The target was a putative gamma-glutamylcyclotransferase from bacteria.

Target sequence: MERLFVYGTLAPGRSNHYVLEDISGNWEAATLTAYMLDEGWGLEQGFPGIVPSDEGKEVRGSVFSSDHLSEYWSMIDEFEGSDYQRVLVQVRIESDEVIEAYVYALAT

Starting nanobody (VHH), numbered sequentially along the chain: QVQLVETGGGLVQPGGSLRLSCTASGFTVGYLLMNWVRQAPGKGLEWLSSIRPFSDRKTYADSVKGRFTISRDNAKNTLYLQMNSLQPDDTAVYFCARGDPRYPDGYKNYWGQGTQVTVSS

Backbone model:
């Protein structure tokens, strides 16, 4: 079982959800703490994304859980591109439980 | 850098056939939702066909079902549209596109420059 936290267009009902649509799994609401770098400057002045940090803000999103994600990481990594890196973080789900999930954060 | 380049258009008589090619660079064509779309003179964009990532699952607009076939060659990173039984109403600029066709302006969607197909007696 692997998990992916999404906060943008990969989520259900969003424009890039097709990237994950054929992967069998489950979705649930979640949050993580990060700096959000698309605020205040707009897309033309910087890249949208997050940097996970205990000192950041709550970022709302969804966690996708699947036994099949390992088969698709290369495809999802290619979709996100070199501006992002996949990192393991702690996220909080609706039950208040803290779980581990991958997220695509801004690359260093 | 993502680029899509369409080729294979031209002039063909009614009833004829053409195969269009779309060569992708900057991404793997088999990993993403790929589409053929056309624009006839003075008309809007018309979605024709899609092929899903990782599978051979294909969908077609009713106007082209049975006449057009979408396919891809992952080794050449190329998408194809085989067009048979062409009629004058198929005259258009044909584009390949990456992304969900329900969101033509969607984030990380990309289009080629198009290739002209003209069906005329």
């Amino acid at each position: 079982m692997e998990r992916l936290f999404v906060y943008g267009t990969l989520a259900p009902g969003r424009s890039n959800h097709y990237v994950l649509e054929d992967i069998s799994g489950n979705w649930e609401a979640a949050t993580l703490t990060a700096y959000m770098l698309d605020e205040g400057w707009g897309l033309e002045q910087g890249f949208p994304g997050i940097v996970p940090s205990d000192e950041g803000k709550e970022v709302r999103g969804s966690v996708f859980s699947s036994d099949h994600l390992s088969e698709y990481w290369s495809m999802i990594d290619e979709f996100e591109g070199s501006d992002y890196q996949r990192v393991l973080v702690q996220v909080r789900i609706e039950s208040d439980e803290v779980i581990e999930a991958y997220v695509y954060a801004l690359a260093t | 850098q993502v680029q899509l380049v369409e080729t294979g258009g031209g002039l063909v008589q009614p009833g004829g056939s053409l195969r269009l090619s779309c060569t992708a660079s900057g991404f793997t064509v088999g990993y993403l939702l790929m589409n053929w779309v056309r624009q006839a003179p003075g008309k809007g964009l018309e979605w024709l066909s899609s092929i899903r990532p990782f599978s051979d699952r294909k969908t077609y607009a009713d106007s082209v079902k049975g006449r057009f076939t979408i396919s891809r060659d992952n080794a050449k990173n190329t998408l194809y549209l085989q067009m048979n039984s062409l009629q004058p109403d198929d005259t258009a600029v044909y584009f390949c596109a990456r992304g969900d066709p329900r969101y033509p302006d969607g984030y990380k969607n990309y289009w080629g420059q198009g290739t002209q197909v003209t069906v005329s007696s």

All structures and binding effects described here were computed, and none was measured.

## Step 1: L32Y

The predicted interface for L32Y was likely worse than that of the baseline, the starting design. In the binder's CDR1, L32 had packed against target Y18, whereas the tyrosine variant could not be placed on the target with confidence. The larger ring may have been hard to accommodate in this version of the interface, though there were no new contacts to confirm it. L32 was retained.

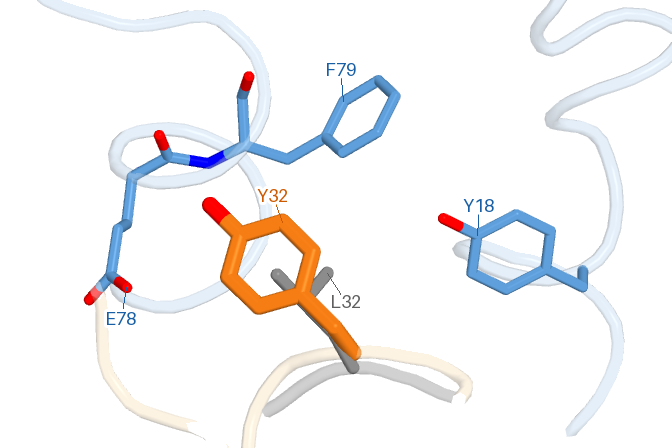
Binder mutation L32Y, with the old side chain in gray, the new one in orange, and target Y18, E78 and F79 in blue. Each close-up shows one of several predicted models, with close polar atoms joined by dashes; the discussion ignores those that don't recur across predictions.

## Step 2: Y107E

Y107E was expected to leave binding about as it was. The binder's Y107, in CDR3, hydrogen-bonded to target N16 through its backbone. Glutamate kept that bond and added packing against target F47. A main-chain bond can survive a change of side chain, which may explain why so different a residue was tolerated. The mutation was not carried forward.

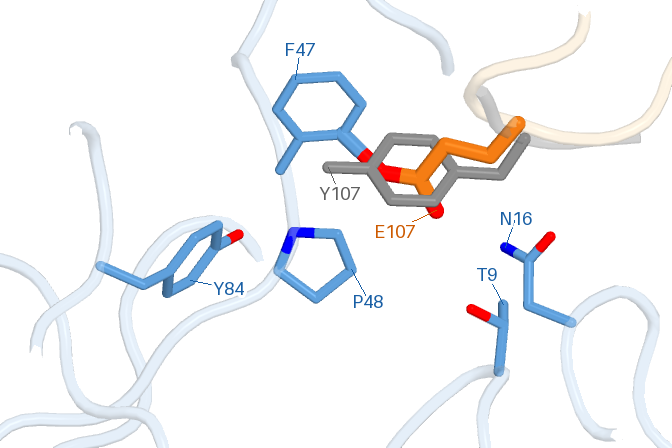
Binder mutation Y107E, with target T9, N16, F47, P48 and Y84.

## Step 3: R52H

Carrying R52H, the nanobody was predicted to be a weaker binder than the baseline. Its R52, in CDR2, had formed salt bridges with target E21 and D22, and the histidine variant had no reliable binding mode. Histidine is shorter than arginine and mostly uncharged at neutral pH, so it probably served this acidic pair poorly. R52 stayed.

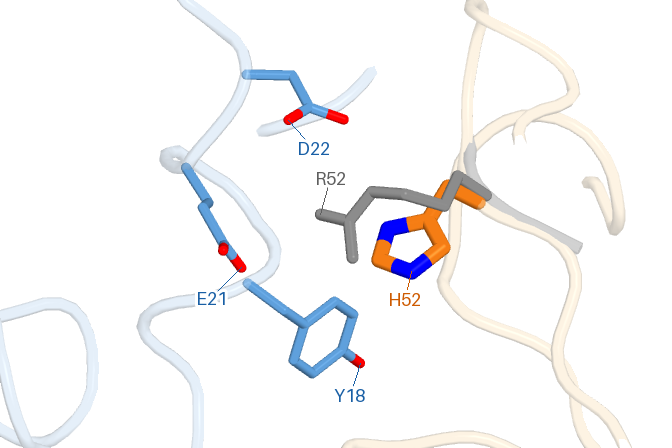
Binder mutation R52H beside target Y18, E21 and D22.

## Step 4: F27G

The F27G form of the binder was modelled as gripping the target less tightly. F27, in CDR1, had only grazed target E78, yet its removal left the placement of the binder uncertain. So marginal a contact did not explain the result. The ring may have supported the shape of CDR1, which a flexible glycine could have loosened. The baseline was unchanged.

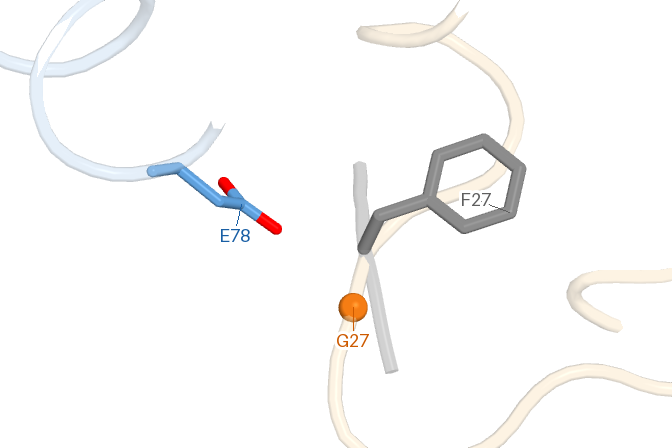
Binder mutation F27G, with target E78.

## Step 5: F54M

Within the binder, F54M greatly increased the predicted affinity for the target. F54, in CDR2, had rested against the helical target residues Y72 and M75, and methionine kept both partners. The gains appeared next door: binder R52 added a hydrogen bond to the backbone of target Y18, and binder P53 began to pack against that same residue. Removing the rigid aromatic ring may have let the loop settle more favorably. F54M entered the baseline.

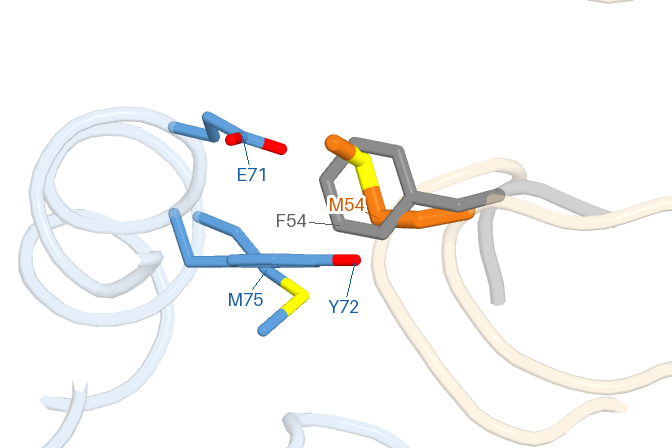
Binder mutation F54M, with target E71, Y72 and M75.

## Step 6: R52A

Under R52A, the computed interface became much weaker. Binder R52 by then supplied both the salt bridges to target E21 and D22 and the hydrogen bond to the Y18 backbone. An alanine methyl group can provide none of these, which probably explained why no dependable complex emerged. The F54M baseline stood.

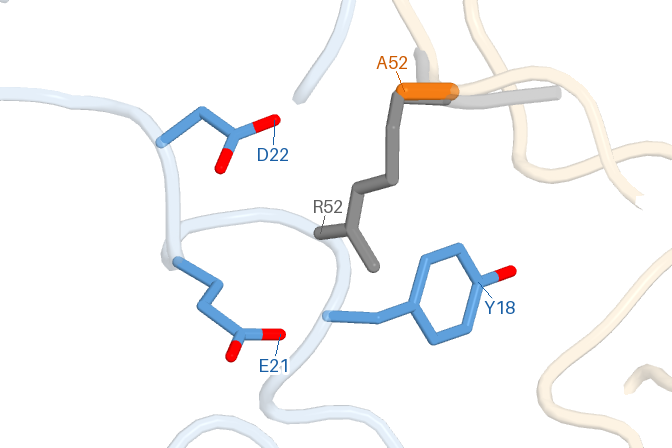
Binder mutation R52A, with target Y18, E21 and D22.

## Step 7: D100Y

The modelled interface for D100Y was likely far worse than that of the baseline. The binder's D100, in CDR3, had made only glancing contact with target S15 and Y18, and the variant gave no trustworthy docked structure. Those contacts did not account for so large a loss. Aspartate may have helped organize CDR3, or its surroundings may have disfavored a less polar residue. D100 was kept.

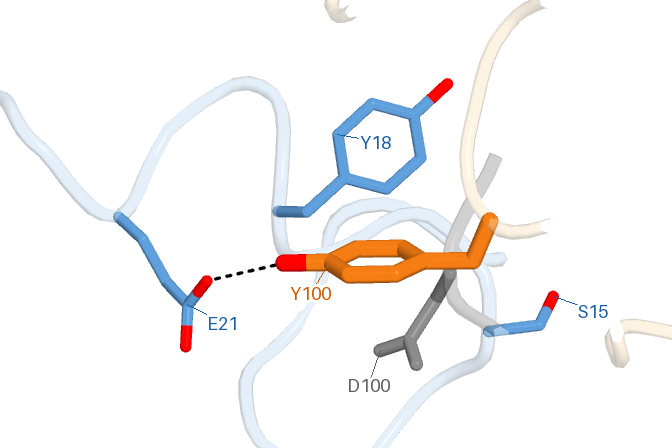
Binder mutation D100Y, with target S15, Y18 and E21.

## Step 8: M54V

M54V was expected to improve binding. Valine preserved the packing on target Y72 and M75 and also touched target D22, while neighboring binder S55 gained a hydrogen bond and packing with D22. In exchange, binder R57 lost its salt bridge to D22, and binder R52 lost its bond to the target Y18 backbone.

The short, beta-branched side chain appeared to seat this part of CDR2 closer to D22, in an arrangement that outweighed those losses. V54 replaced methionine in the baseline.

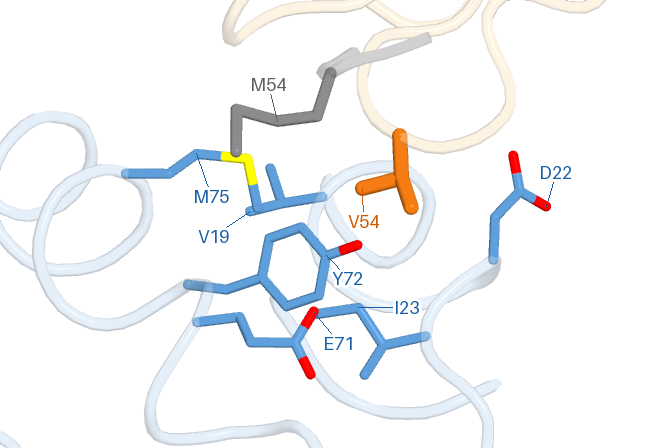
Binder mutation M54V among target V19, D22, I23, Y72 and M75.

## Step 9: Y107P

With Y107P, the nanobody was probably a weaker binder than the baseline, according to the prediction. In this baseline, binder Y107 lay against target T9 as well as making its backbone hydrogen bond to target N16. Proline retained the bond but lost the T9 contact. That lost packing, or the constraint proline imposes on a loop, could have caused the decline. Y107 remained.

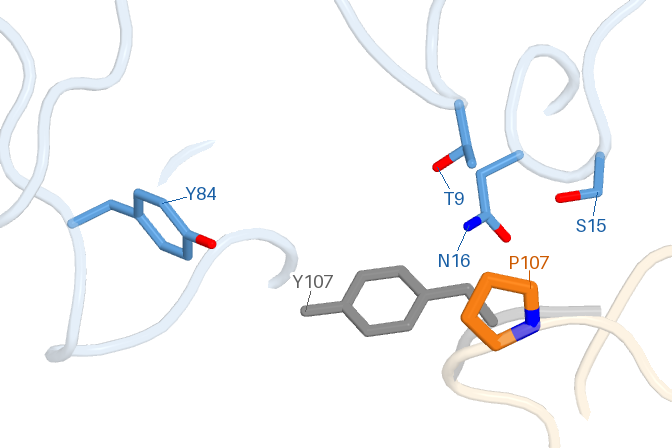
Binder mutation Y107P, with target T9, S15, N16 and Y84.

## Step 10: Y103Q

The Y103Q form was predicted to hold the target far less tightly. In the binder's CDR3, Y103 had hydrogen-bonded to the backbone of target G13 and packed along R14 and S15 in the same target loop. With glutamine, no convincing bound arrangement was found. Glutamine can form hydrogen bonds too, so the loss suggested a need for the reach or broad ring of tyrosine. The mutation was dropped.

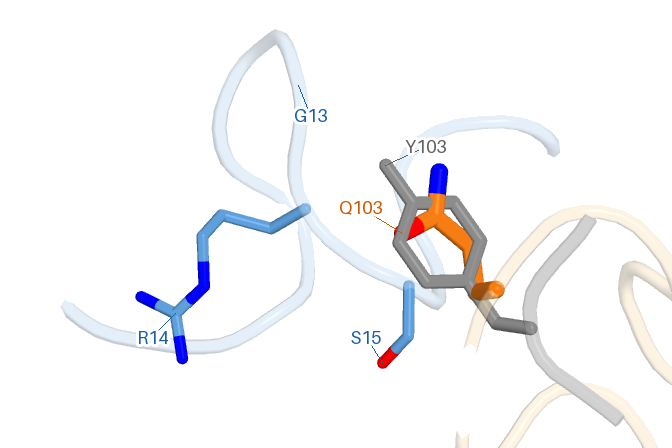
Binder mutation Y103Q beside target G13, R14 and S15.

## Step 11: Y103N

The Y103N change sharply decreased the binder's computed affinity. Where tyrosine had engaged target G13, R14 and S15, asparagine left the complex poorly defined. It is shorter still than glutamine and likewise lacks a ring. The two amides together implied that polarity alone could not replace a flat packing surface tipped with a hydroxyl group. Y103 was retained.

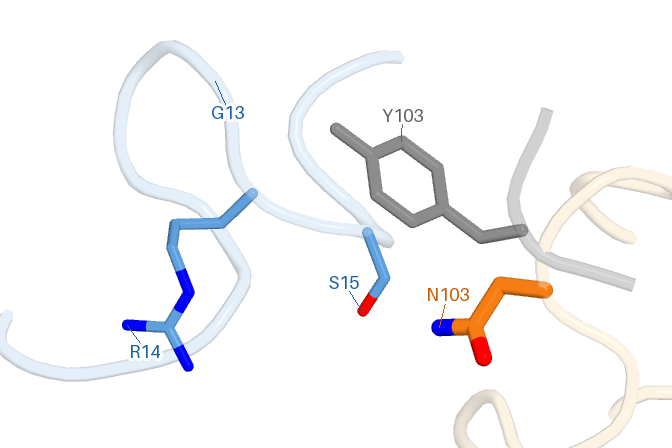
Binder mutation Y103N, with target G13, R14 and S15.

## Step 12: V54L

Under V54L, the predicted interface became much weaker. Leucine still packed against target Y72 and M75 but no longer against D22. Binder S55 lost its hydrogen bond and packing with D22, and binder L32 lost contact with target Y18. The bond from binder R52 to the Y18 backbone and the salt bridge from binder R57 to D22 both returned, without rescuing the design.

Leucine is longer than valine and branches farther from the backbone, so it may have displaced the loop while lacking methionine's freedom to adapt. V54 stayed.

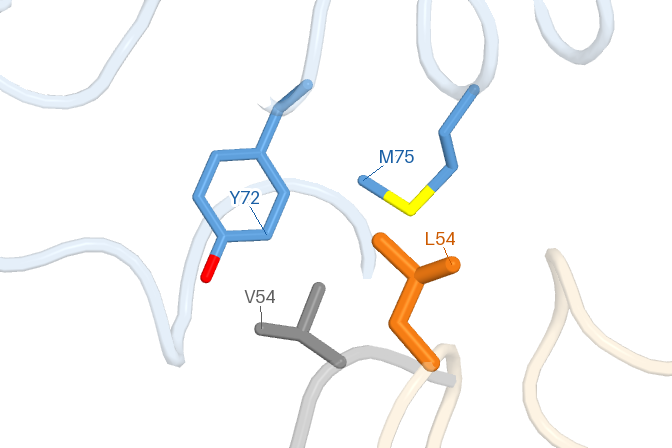
Binder mutation V54L, with the old binder laid onto the new pose and target Y72 and M75 drawn.

## Step 13: P53Q

The computed interface for P53Q was likely worse than the baseline's. Binder P53, in CDR2, had packed against target Y18. Glutamine instead hydrogen-bonded to the Y18 backbone, as did binder R52. However, binder V54 lost its packing with target D22 and M75, and binder S55 lost its packing with D22. Proline probably held the loop in a shape that suited its neighbors, and the added bonds did not appear to compensate. P53 was kept.

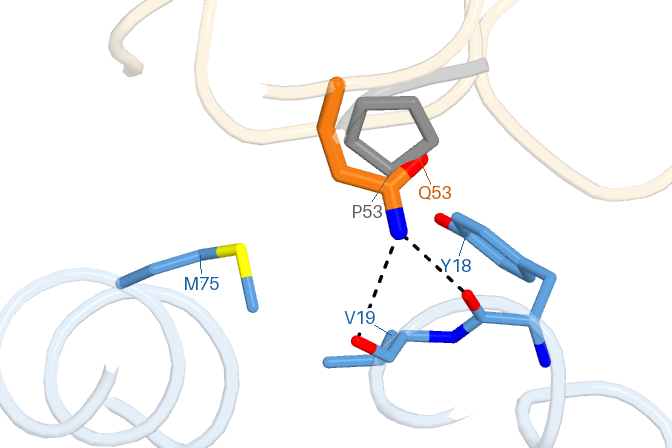
Binder mutation P53Q, with target Y18, V19 and M75.

## Step 14: R52E

R52E was expected to weaken binding severely. It put a negative charge where binder R52 had paired with target E21 and D22, and the variant could not be positioned reliably. Repulsion was a plausible contributor, although the histidine and alanine results suggested that simply losing the long, positive side chain was already costly. The baseline did not change.

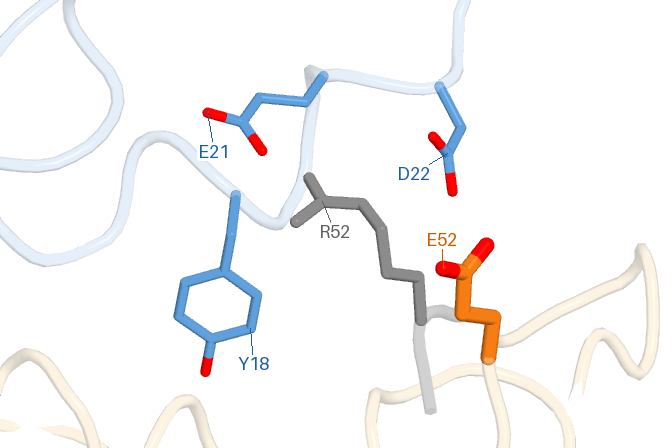
Binder mutation R52E, with target Y18, E21 and D22.

## Step 15: T28L

Carrying T28L, the nanobody was predicted to be a far weaker binder than the baseline. Its T28, in CDR1, had hydrogen-bonded to target E78 through both backbone and side chain. The leucine variant yielded no credible complex. Replacing a small hydroxyl-bearing residue with a larger hydrocarbon probably deprived the carboxylate of a polar partner. T28 remained.

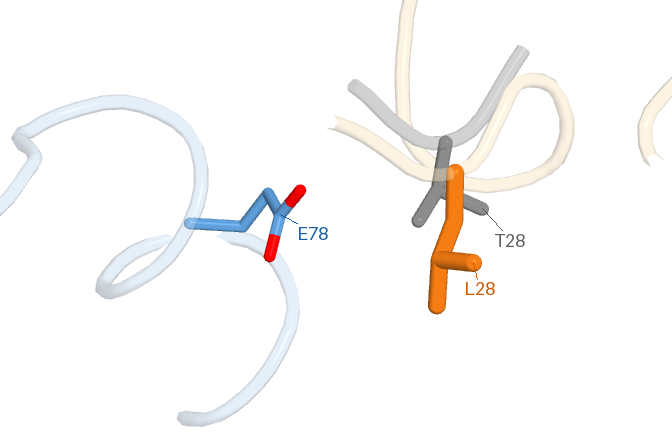
Binder mutation T28L beside target E78.

## Step 16: T28H

The T28H form was modelled as gripping the target less tightly. Histidine made a side-chain hydrogen bond to target E78 and packed against it, but the backbone bond made by binder T28 was gone. Keeping a polar contact may have made histidine less damaging than leucine, while the compact threonine apparently allowed both bonds at once. The mutation was not adopted.

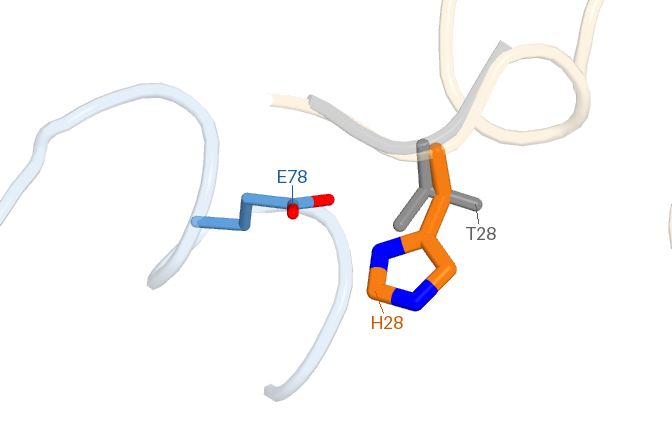
Binder mutation T28H, with target E78.

## Step 17: D100V

Within the binder, D100V greatly decreased the expected affinity. D100 had only brushed target S15 and Y18, and with valine the binding mode was unresolved, so direct contacts again offered little explanation. Because valine is much smaller than tyrosine, bulk alone was unlikely to explain both losses. A role for aspartate's charge or hydrogen bonding in shaping CDR3 fitted better. D100 stayed.

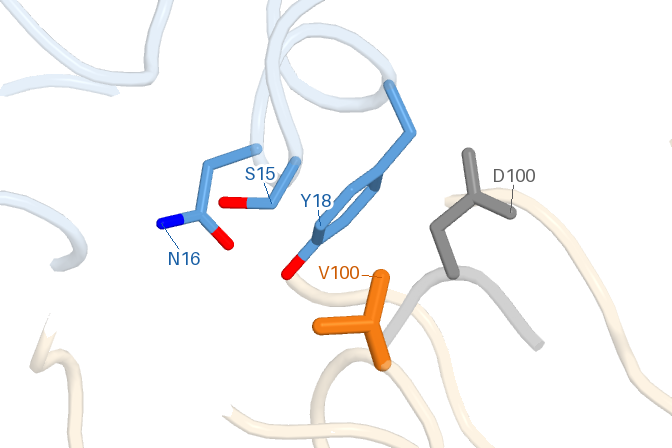
Binder mutation D100V, with target S15, N16 and Y18.

## Step 18: L32Y

Under L32Y, the predicted interface became stronger. Binder L32 had packed against target Y18, whereas tyrosine hydrogen-bonded to target E78 and packed against E78 and F79. Its hydroxyl and ring suited this adjacent acidic and aromatic pair. Binder Y31 also gained contact with target S74.

The same mutation had been unfavorable in step 1, and the two backgrounds differed only in having phenylalanine or valine at binder position 54. The seating of CDR2 therefore seemed to govern whether CDR1 could use a tyrosine here. L32Y was carried forward.

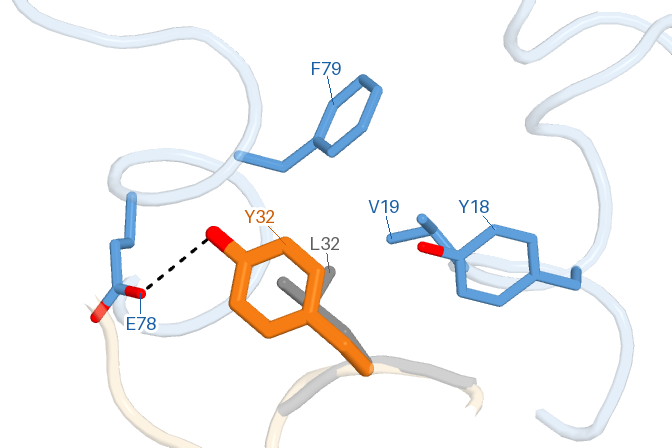
Binder mutation L32Y, with target Y18, V19, E78 and F79.

## The resulting design

The best design overall was L32Y+F54V, which was predicted to bind far better than the starting nanobody.

Final sequence: QVQLVETGGGLVQPGGSLRLSCTASGFTVGYYLMNWVRQAPGKGLEWLSSIRPVSDRKTYADSVKGRFTISRDNAKNTLYLQMNSLQPDDTAVYFCARGDPRYPDGYKNYWGQGTQVTVSS

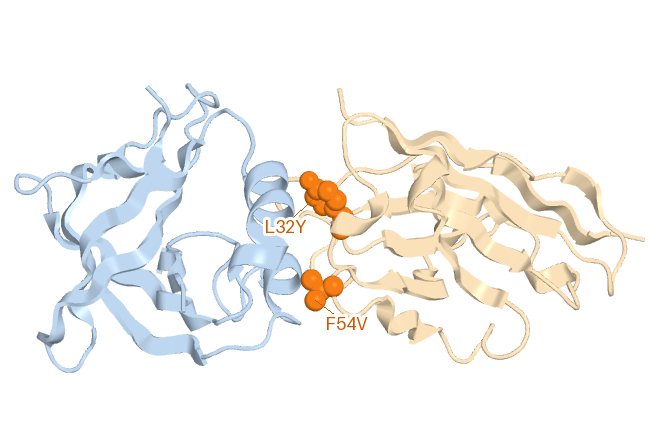
The whole final complex, with the target in pale blue, the binder in pale orange, and the side chains changed by L32Y+F54V as orange spheres.

## What the predictions favored

In CDR2, the predictions favored a long, positive side chain at binder position 52, where arginine paired with target E21 and D22. Beside it, they favored P53 against target Y18 and a compact, beta-branched residue at 54. In the final complex, binder V54 contacted target D22, I23, Y72 and M75, while binder S55 hydrogen-bonded to D22. Shape appeared to matter at 54, since methionine, phenylalanine and leucine were all hydrophobic yet all fared worse than valine.

In CDR1, they favored hydrogen-bond donors toward target E78: a small threonine at 28 and, with V54 present, a tyrosine at 32 that also packed against target F79. In CDR3, they favored tyrosine at 103 along the target loop from G13 to S15. Position 107 kept its backbone bond to target N16 in every variant tried there, tolerating glutamate in the starting design but not proline later. Binder Y31, L33, S55 and K108 also contacted the target, but their preferences were not tested.

The predictions argued against removing or reversing the charge at binder position 52, enlarging T28, or replacing Y103 with an amide. They also argued against the substitutions tried at F27, P53 and D100, which may have supported loop shape, even though F27 and D100 scarcely touched the target.